# Reading a Recognition Surface: A Nanobody on a MerR-Family Regulator

The surface covered here is a run of helices with two characters. Its middle is greasy, lined with leucines, an isoleucine and small alanines. Its edges are charged, with arginines on one side and acidic residues on another. A binder must fill the first without crowding it and satisfy the second.

The target is a MerR family transcriptional regulator from an unclassified Arthrobacter, and the chain shown may be only one domain of it. MerR-family proteins are DNA-binding regulators of transcription. The binder is a nanobody, a single antibody domain whose loops (CDR1, CDR2 and CDR3) do most of the touching. Both chains are numbered sequentially from their first residue.

All structures and binding outcomes described here were computed, not measured.

Target sequence: MRIGELARRAGVSTRALRYYEEQGLLTPARTTAGHRIYTEASLARVQLIQLLFTAGLSSRLLVRLLPAIDAKYLELDLVARLEAERARLAANISELQAAHRRLGVLLDISADPDDRECATTLD

Starting nanobody: DVQLQESGGGSVQAGGSLTLSCTASGLIFFGSLMGWYRQAPGKERELIATIAYTGRTDYKDSVQGRFIITRDNTGDNTKSTVTLQMNRLKPEDTAVYYCNTVNAVSGRETWGQGTRVTVSS

A model of the two together, with the target as the first chain:
């Protein structure tokens, strides 16, 4: 497929795809005429890049991470960086879970007026 | 490695429906792309639908609006199930249907053995 079809299928701009190429995150094949051609593997790669950006990883980190995954080897400083990112995500999850519980409490108060009325002692 | 098992094929009259299922087991990398291909007699295998790990779908024009691909990534990433709901089937949908997965890091593809769908007029 060409870059326009890849962009549409992946839900990104062609500018983003060219940026991924410039950073070494995405490597297109070439036709005999020298035109860029992309495959289903290209689509899978772009979707992975988007997922990792959503997790807060920088392009600079991804450039190191993707080849390391292929080689099935992570250097110690890369492991430490990933552990730090995971720890930050865990903290964010805890905060979001607490917020979710607080909204649940508020909704329960609103949905059960009898709990509010118990303080007034009515029957 | 990843192993794929397709099921749900069979024979149906035109206008009918079938549901195909594909279970990927072994190791499911969270960036994987899964999809369905089909090969009619005497024709080349063609991609008909894909679904990303995130749930984003894409369809070949000839099946758009009739086929629905869904994906369940439940558990600890040891299994992933993809379902293809095929509605308003036509005789031209007669083919062997193959499940496929693509590793987002290595680009390596894995294929199922295929399941036959026959649509009679």
């Amino acid at each position: 497929m060409r870059i326009g079809e890849l962009a549409r299928r992946a839900g990104v701009s062609t500018r983003a795809l060219r940026y991924y190429e410039e950073q070494g995150l995405l490597t297109p094949a070439r036709t005999t005429a020298g035109h860029r051609i992309y495959t289903e593997a290209s689509l899978a790669r772009v979707q992975l890049i988007q997922l990792l950006f959503t997790a807060g990883l920088s392009s600079r980190l991804l450039v190191r991470l993707l080849p390391a995954i292929d080689a099935k080897y992570l250097e110690l400083d890369l492991v430490a960086r990933l552990e730090a990112e995971r720890a930050r995500l865990a903290a964010n999850i805890s905060e979001l879970q607490a917020a979710h519980r607080r909204l649940g409490v508020l909704l329960d108060i609103s949905a059960d007026p009898d709990d509010r009325e118990c303080a007034t002692t009515l029957d | 490695d990843v192993q794929l098992q397709e099921s749900g094929g069979g024979s149906v009259q035109a206008g009918g429906s079938l549901t195909l299922s594909c279970t990927a087991s072994g190791l499911i990398f969270f960036g994987s792309l899964m999809g369905w291909y089909r090969q009619a007699p005497g024709k080349e295998r063609e991609l008909i639908a894909t679904i990303a790990y995130t749930g984003r779908t894409d369809y070949k024009d000839s099946v758009q609006g009739r086929f629905i691909i869904t994906r369940d990534n439940t558990g600890d990433n040891t299994k992933s199930t993809v379902t293809l709901q095929m509605n308003r089937l036509k005789p031209e949908d007669t083919a062997v249907y193959y499940c496929n997965t693509v590793n987002a890091v290595s680009g390596r593809e894995t294929w199922g053995q295929g399941t036959r769908v026959t649509v009679s007029s």

In the starting model, F29, F30 and L33 of CDR1 lay over the target's greasy strip, chiefly L43, A44, L48, L51 and L52. In CDR2, T50, R56 and D58 met the target's R8 and R9. In CDR3, V102 and A104 sat near A44, while V105 reached I69 and D70. Each variant below was built on the parent, meaning the best-predicted design up to that point.

## 1. T50H

This substitution replaced a small CDR2 threonine that hydrogen-bonded to the target's R9.

The binding call for T50H against the target was a predicted loss, and a large one, so the parent stayed. The model gave no reliable placement for the variant, leaving no new contacts to read. Histidine's ring is much bulkier than threonine's side chain, and a lack of room beside R9 may be the reason.

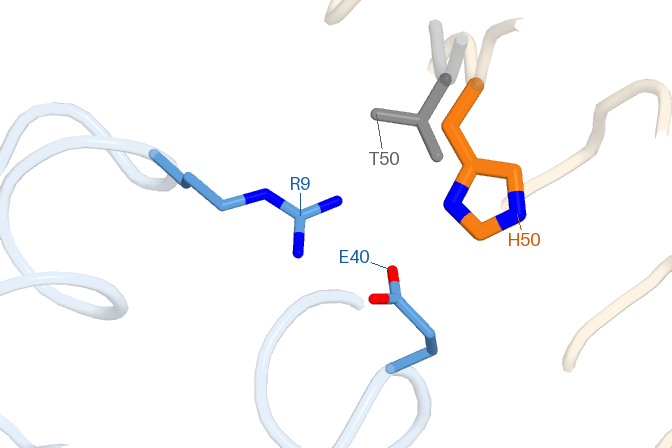
T50H in CDR2, with the old side chain in gray, the new one in orange, and target residues R9 and E40 in blue. The close-ups each come from a single predicted structure, whose polar contacts are dashed; only those that persist from model to model count as bonds in the text.

## 2. R56D

R56, also in CDR2, used its long side chain to hydrogen-bond to the backbone of the target's R8 and R9, and it lay against R9 and A10. The substitution put a short, acidic aspartate there.

Against the target, R56D made for a much worse predicted binder, and the parent was kept. Again the binder could not be placed with confidence. Aspartate is probably too short to reach what arginine reached.

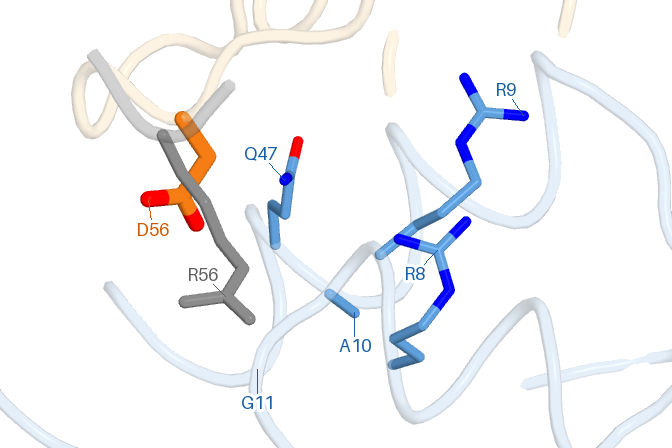
R56D in CDR2, near target residues R8, R9, A10, G11 and Q47.

## 3. L33E, T50I, D58W and G107N

Four substitutions came together. L33 in CDR1 rested on the target's E40, L43 and A44. T50 hydrogen-bonded to R9, and D58 formed a salt bridge with the same arginine. G107 in CDR3 came only lightly near A41.

The mutant was classed as affinity-reducing by prediction, strongly so, and the parent carried on. No dependable pose emerged, and the four effects cannot be separated. Two features look unfavorable on chemical grounds: L33E places a negative charge near the target's own E40, and D58W removes the charge that paired with R9.

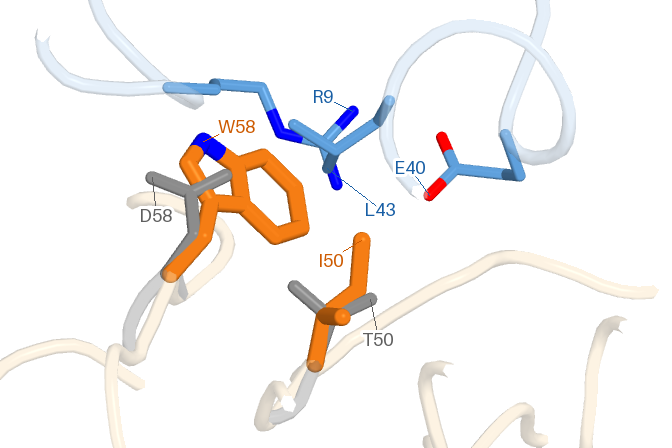
D58W and T50I laid onto the parent's pose, near target residues R9, E40 and L43.

## 4. R56D, T57A, V102R and A104I

This variant combined R56D with three other substitutions. T57 had no steady contact with the target. V102 in CDR3 lay against E40, A41 and A44. A104 touched A44 and L48 with its side chain, while its backbone hydrogen-bonded to R45.

The binding call for the combination was a large predicted loss, leaving the parent in place. The model offered no trustworthy arrangement of the interface. R56D had already been predicted to be costly alone, but what the other three added cannot be told from this variant.

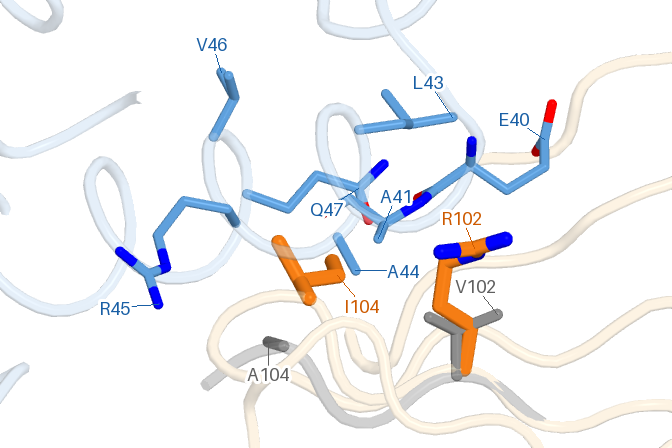
A104I and V102R laid onto the parent's pose, near target residues E40, A41, L43, A44, R45, V46 and Q47.

## 5. F30Y, A52E, T54M and R56Q

F30 in CDR1 packed against the target's L48, L51 and L52. In CDR2, A52 sat on Q47, T54 touched L51, and R56 held the backbone of R8 and R9. All four were replaced at once.

Against the target, this set made for a far worse predicted binder, and the parent was retained. Its pose was too uncertain to show what the new residues touched. R56Q gives up a positive charge and some length, while F30Y brings a polar hydroxyl to a greasy patch; either might have contributed, but the variant does not isolate them.

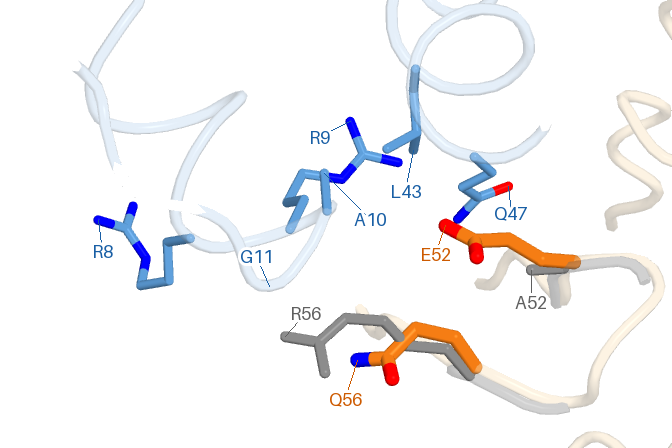
R56Q and A52E laid onto the parent's pose, near target residues R8, R9, A10, G11, L43 and Q47.

## 6. V102L

Here V102 was changed alone. The valine filled a shallow spot beside the target's E40, A41 and A44, and leucine keeps the greasy character while adding bulk.

V102L was classed as affinity-reducing in the computation, by a wide margin, so the parent did not change. The modelled interface could not be resolved with confidence. Leucine branches farther from the backbone than valine does, and that difference in shape may have suited the spot poorly.

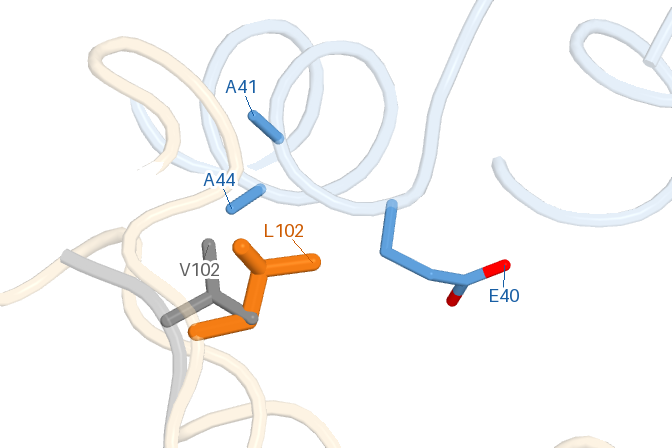
V102L laid onto the parent's pose, near target residues E40, A41 and A44.

## 7. A104I

This variant tested A104I by itself. The alanine nestled against the target's A44 and L48, and its backbone hydrogen-bonded to R45.

The binding call for A104I was a predicted loss of large size, and the parent held its place. No reliable set of contacts came out of the model. Isoleucine is far larger than alanine, so crowding where the two chains come close is a reasonable inference.

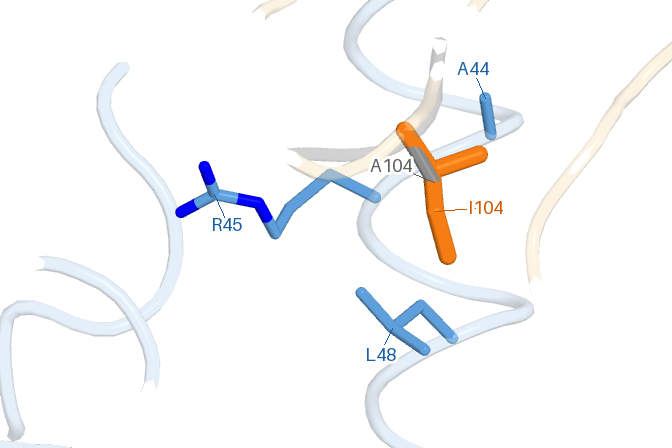
A104I laid onto the parent's pose, near target residues A44, R45 and L48.

## 8. V105H

V105, near the end of the CDR3 contact region, packed against the target's I69 and D70 while its backbone hydrogen-bonded to R45. The substitution exchanged a greasy side chain for a polar ring.

Against the target, V105H made for a much worse predicted binder; the parent was kept. Its pose, too, was not dependable. Histidine's polarity probably matched the greasy side of this site less well than valine did.

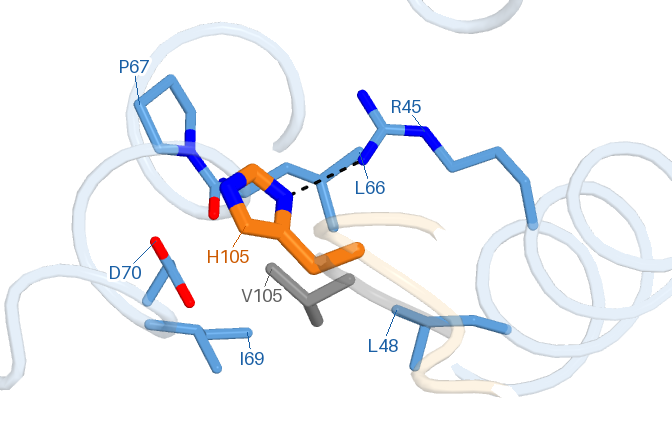
V105H in CDR3, near target residues R45, L48, L66, P67, I69 and D70.

## 9. V102I

Position 102 was revisited, with isoleucine replacing the valine that lay against the target's E40, A41 and A44.

V102I was classed as affinity-enhancing by prediction, a plain improvement, and it became the new parent. I102 touched the same three residues, although the model no longer showed the backbone hydrogen bond from A104 to R45. Isoleucine has the same atoms as leucine but, like valine, branches right next to the backbone. Shape, rather than greasiness alone, may therefore matter here.

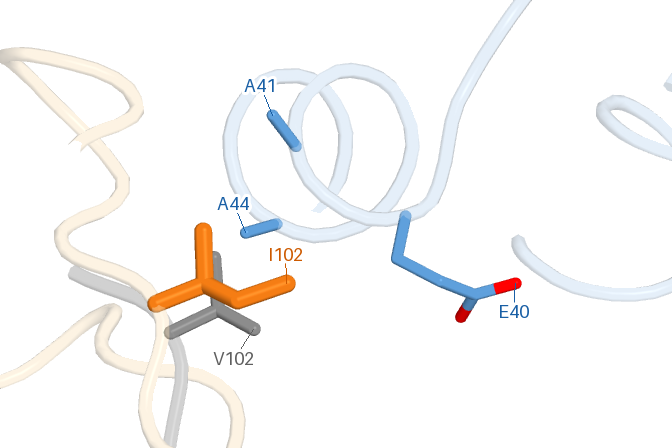
V102I in CDR3, near target residues E40, A41 and A44.

## 10. F29N, G31A, R56K and V105I

In this parent, F29 packed on the target's I69, and G31 came only lightly near A44 and L48. R56 hydrogen-bonded to the backbone of R8 and R9 and lay on A10. V105 packed on L66, I69 and D70, with its backbone bonded to R45.

The binding call for the four together was a predicted gain, and the variant became the parent. N29 had no steady contact, while A31 now packed on L48. K56 kept A10 but lost the hydrogen bonds. I105 kept its earlier contacts and added L48. The backbone bond from A104 to R45 returned, and F30 let go of L52. The extra greasy contact from A31 and I105 may have helped, but no single substitution can claim the gain.

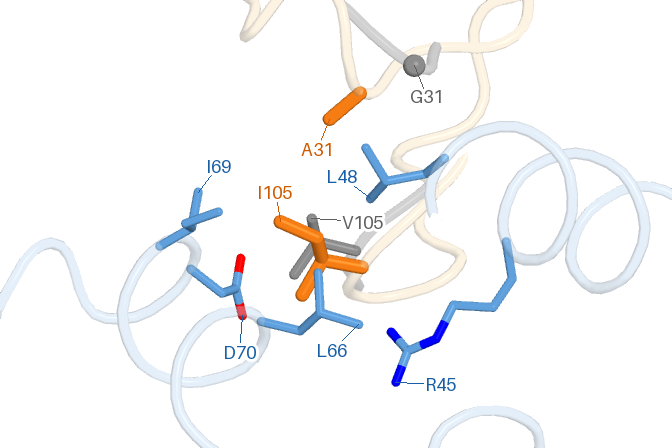
V105I and G31A, near target residues R45, L48, L66, I69 and D70.

## 11. I28W

I28, in CDR1, lay at the margin of the interface, with only a slight touch on the target's I69. Tryptophan is much larger and aromatic.

Against the target, I28W made for a better predicted binder, and it was carried forward as the parent. Yet W28 showed no steady contact with the target, so the contacts do not explain the improvement.

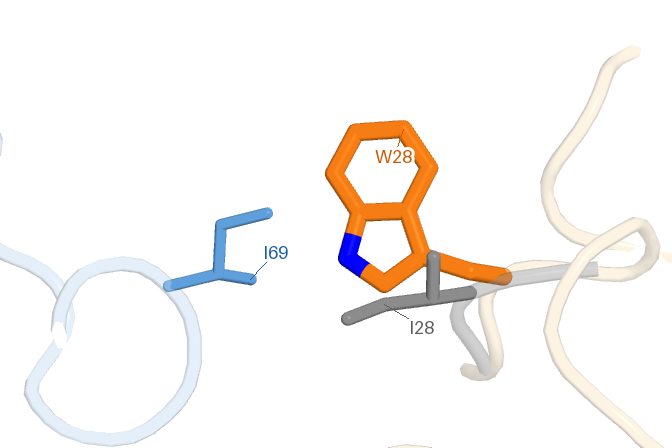
I28W in CDR1, near target residue I69.

## 12. L33M

L33 packed on the target's L43 and A44 in this parent. Methionine is also greasy, but more flexible.

L33M was classed as affinity-neutral by prediction, and the parent was left unchanged. M33 kept L43 and A44 and also touched E40, while A52 now packed on Q47. The similar size and greasiness of the two side chains plausibly account for the similar result.

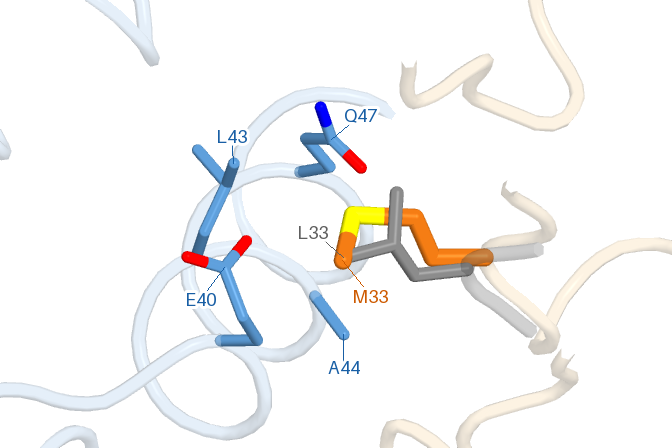
L33M in CDR1, near target residues E40, L43, A44 and Q47.

## 13. L33Y

The same leucine, resting on L43 and A44, was next replaced with tyrosine, which is larger and carries a hydroxyl group.

The binding call for L33Y was a predicted loss, plain rather than large, and the parent remained. Y33 gained a hydrogen bond to E40 and packed on L43, A44 and Q47, and K56 bonded to the backbone of R9. In exchange, F30 lost L51, A31 lost L48, and D58 no longer packed on R9. The larger ring may have disturbed its neighbors by more than its new contacts repaid.

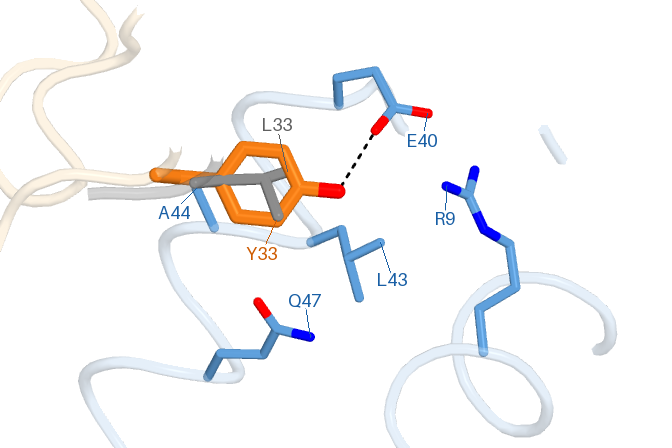
L33Y in CDR1, near target residues R9, E40, L43, A44 and Q47.

## 14. F30G, L33Y, D58Y and I105Y

This variant joined L33Y to three other substitutions. F30 packed on the target's L48 and L51. D58 formed salt bridges with R8 and R9. I105 packed on L48, L66, I69 and D70, and its backbone bonded to R45.

Against the target, the set made for a far worse predicted binder, and the parent stood. No confident interface was modelled. F30G removes a greasy side chain and D58Y a paired charge, both plausible costs, though their shares are unknown.

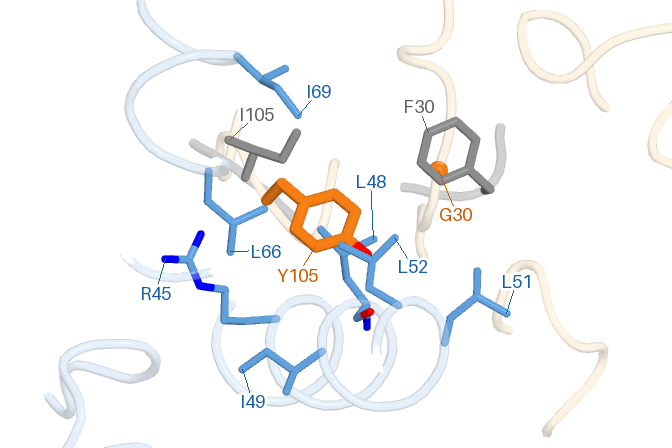
I105Y and F30G laid onto the parent's pose, near target residues R45, L48, I49, L51, L52, L66 and I69.

## 15. A52L

A52, a small CDR2 residue, only grazed the target's Q47. Leucine offers more greasy surface.

A52L was classed as affinity-reducing in the computation, to a plain degree, and the parent was kept. L52 did pack on L43 and Q47, S32 and Y53 gained backbone hydrogen bonds to Q47, and K56 packed on R9. F30, however, lost L51. The added bulk may have shifted neighboring residues unfavorably, but the contacts alone do not settle it.

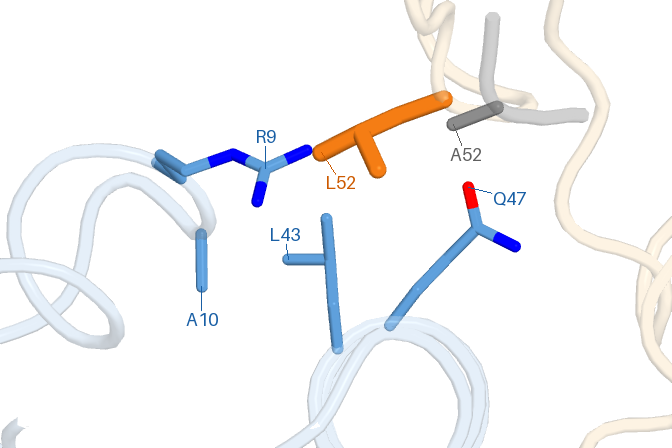
A52L in CDR2, near target residues R9, A10, L43 and Q47.

## The best design

The best-predicted design was the one from the eleventh variant, carrying I28W, F29N, G31A, R56K, V102I and V105I. It was predicted to bind far better than the starting nanobody, with a confidently modelled interface.

Best design: DVQLQESGGGSVQAGGSLTLSCTASGLWNFASLMGWYRQAPGKERELIATIAYTGKTDYKDSVQGRFIITRDNTGDNTKSTVTLQMNRLKPEDTAVYYCNTINAISGRETWGQGTRVTVSS

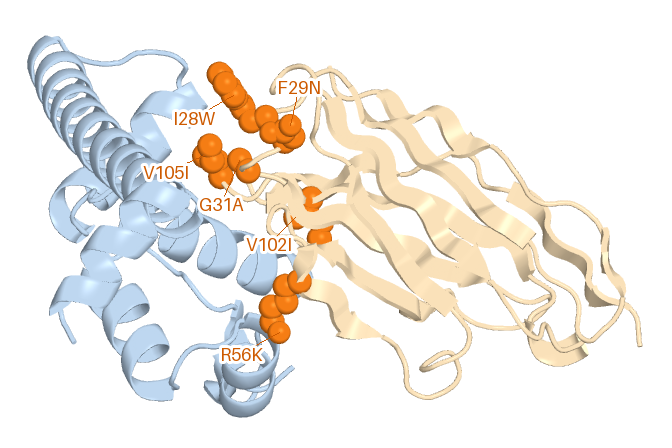
The whole complex, with the target in pale blue, the nanobody in pale orange, and the side chains that differ from the start as orange spheres.

## What this target wants from a binder

The predictions favor a snug, greasy center. Position 102, beside E40, A41 and A44, favors a side chain that branches next to the backbone: isoleucine improved on valine, while leucine fared far worse. Position 104 favors alanine, since isoleucine alone was very costly. Position 105 favors a greasy residue facing L48, L66 and I69. Histidine failed there alone, while isoleucine appeared only within a successful group.

In CDR1, position 33 accepts leucine or methionine over L43 and A44, but tyrosine was worse despite its new hydrogen bond. F30 is best kept on L48 and L51, though its replacements were tried only in groups. Tryptophan at 28 is favored for reasons the contacts do not reveal.

Near R8 and R9, the predictions favor threonine at 50 over histidine, and a long, positively charged residue at 56. Aspartate failed there alone, while lysine was accepted within a group. D58 is worth keeping for its salt bridges, although it too was replaced only in groups. At 52, small alanine was preferred to leucine.

The things to avoid are bulk where the chains sit close, polar groups facing the greasy strip, and the assumption that more contacts mean tighter binding. Two variants gained contacts and were still predicted to be worse.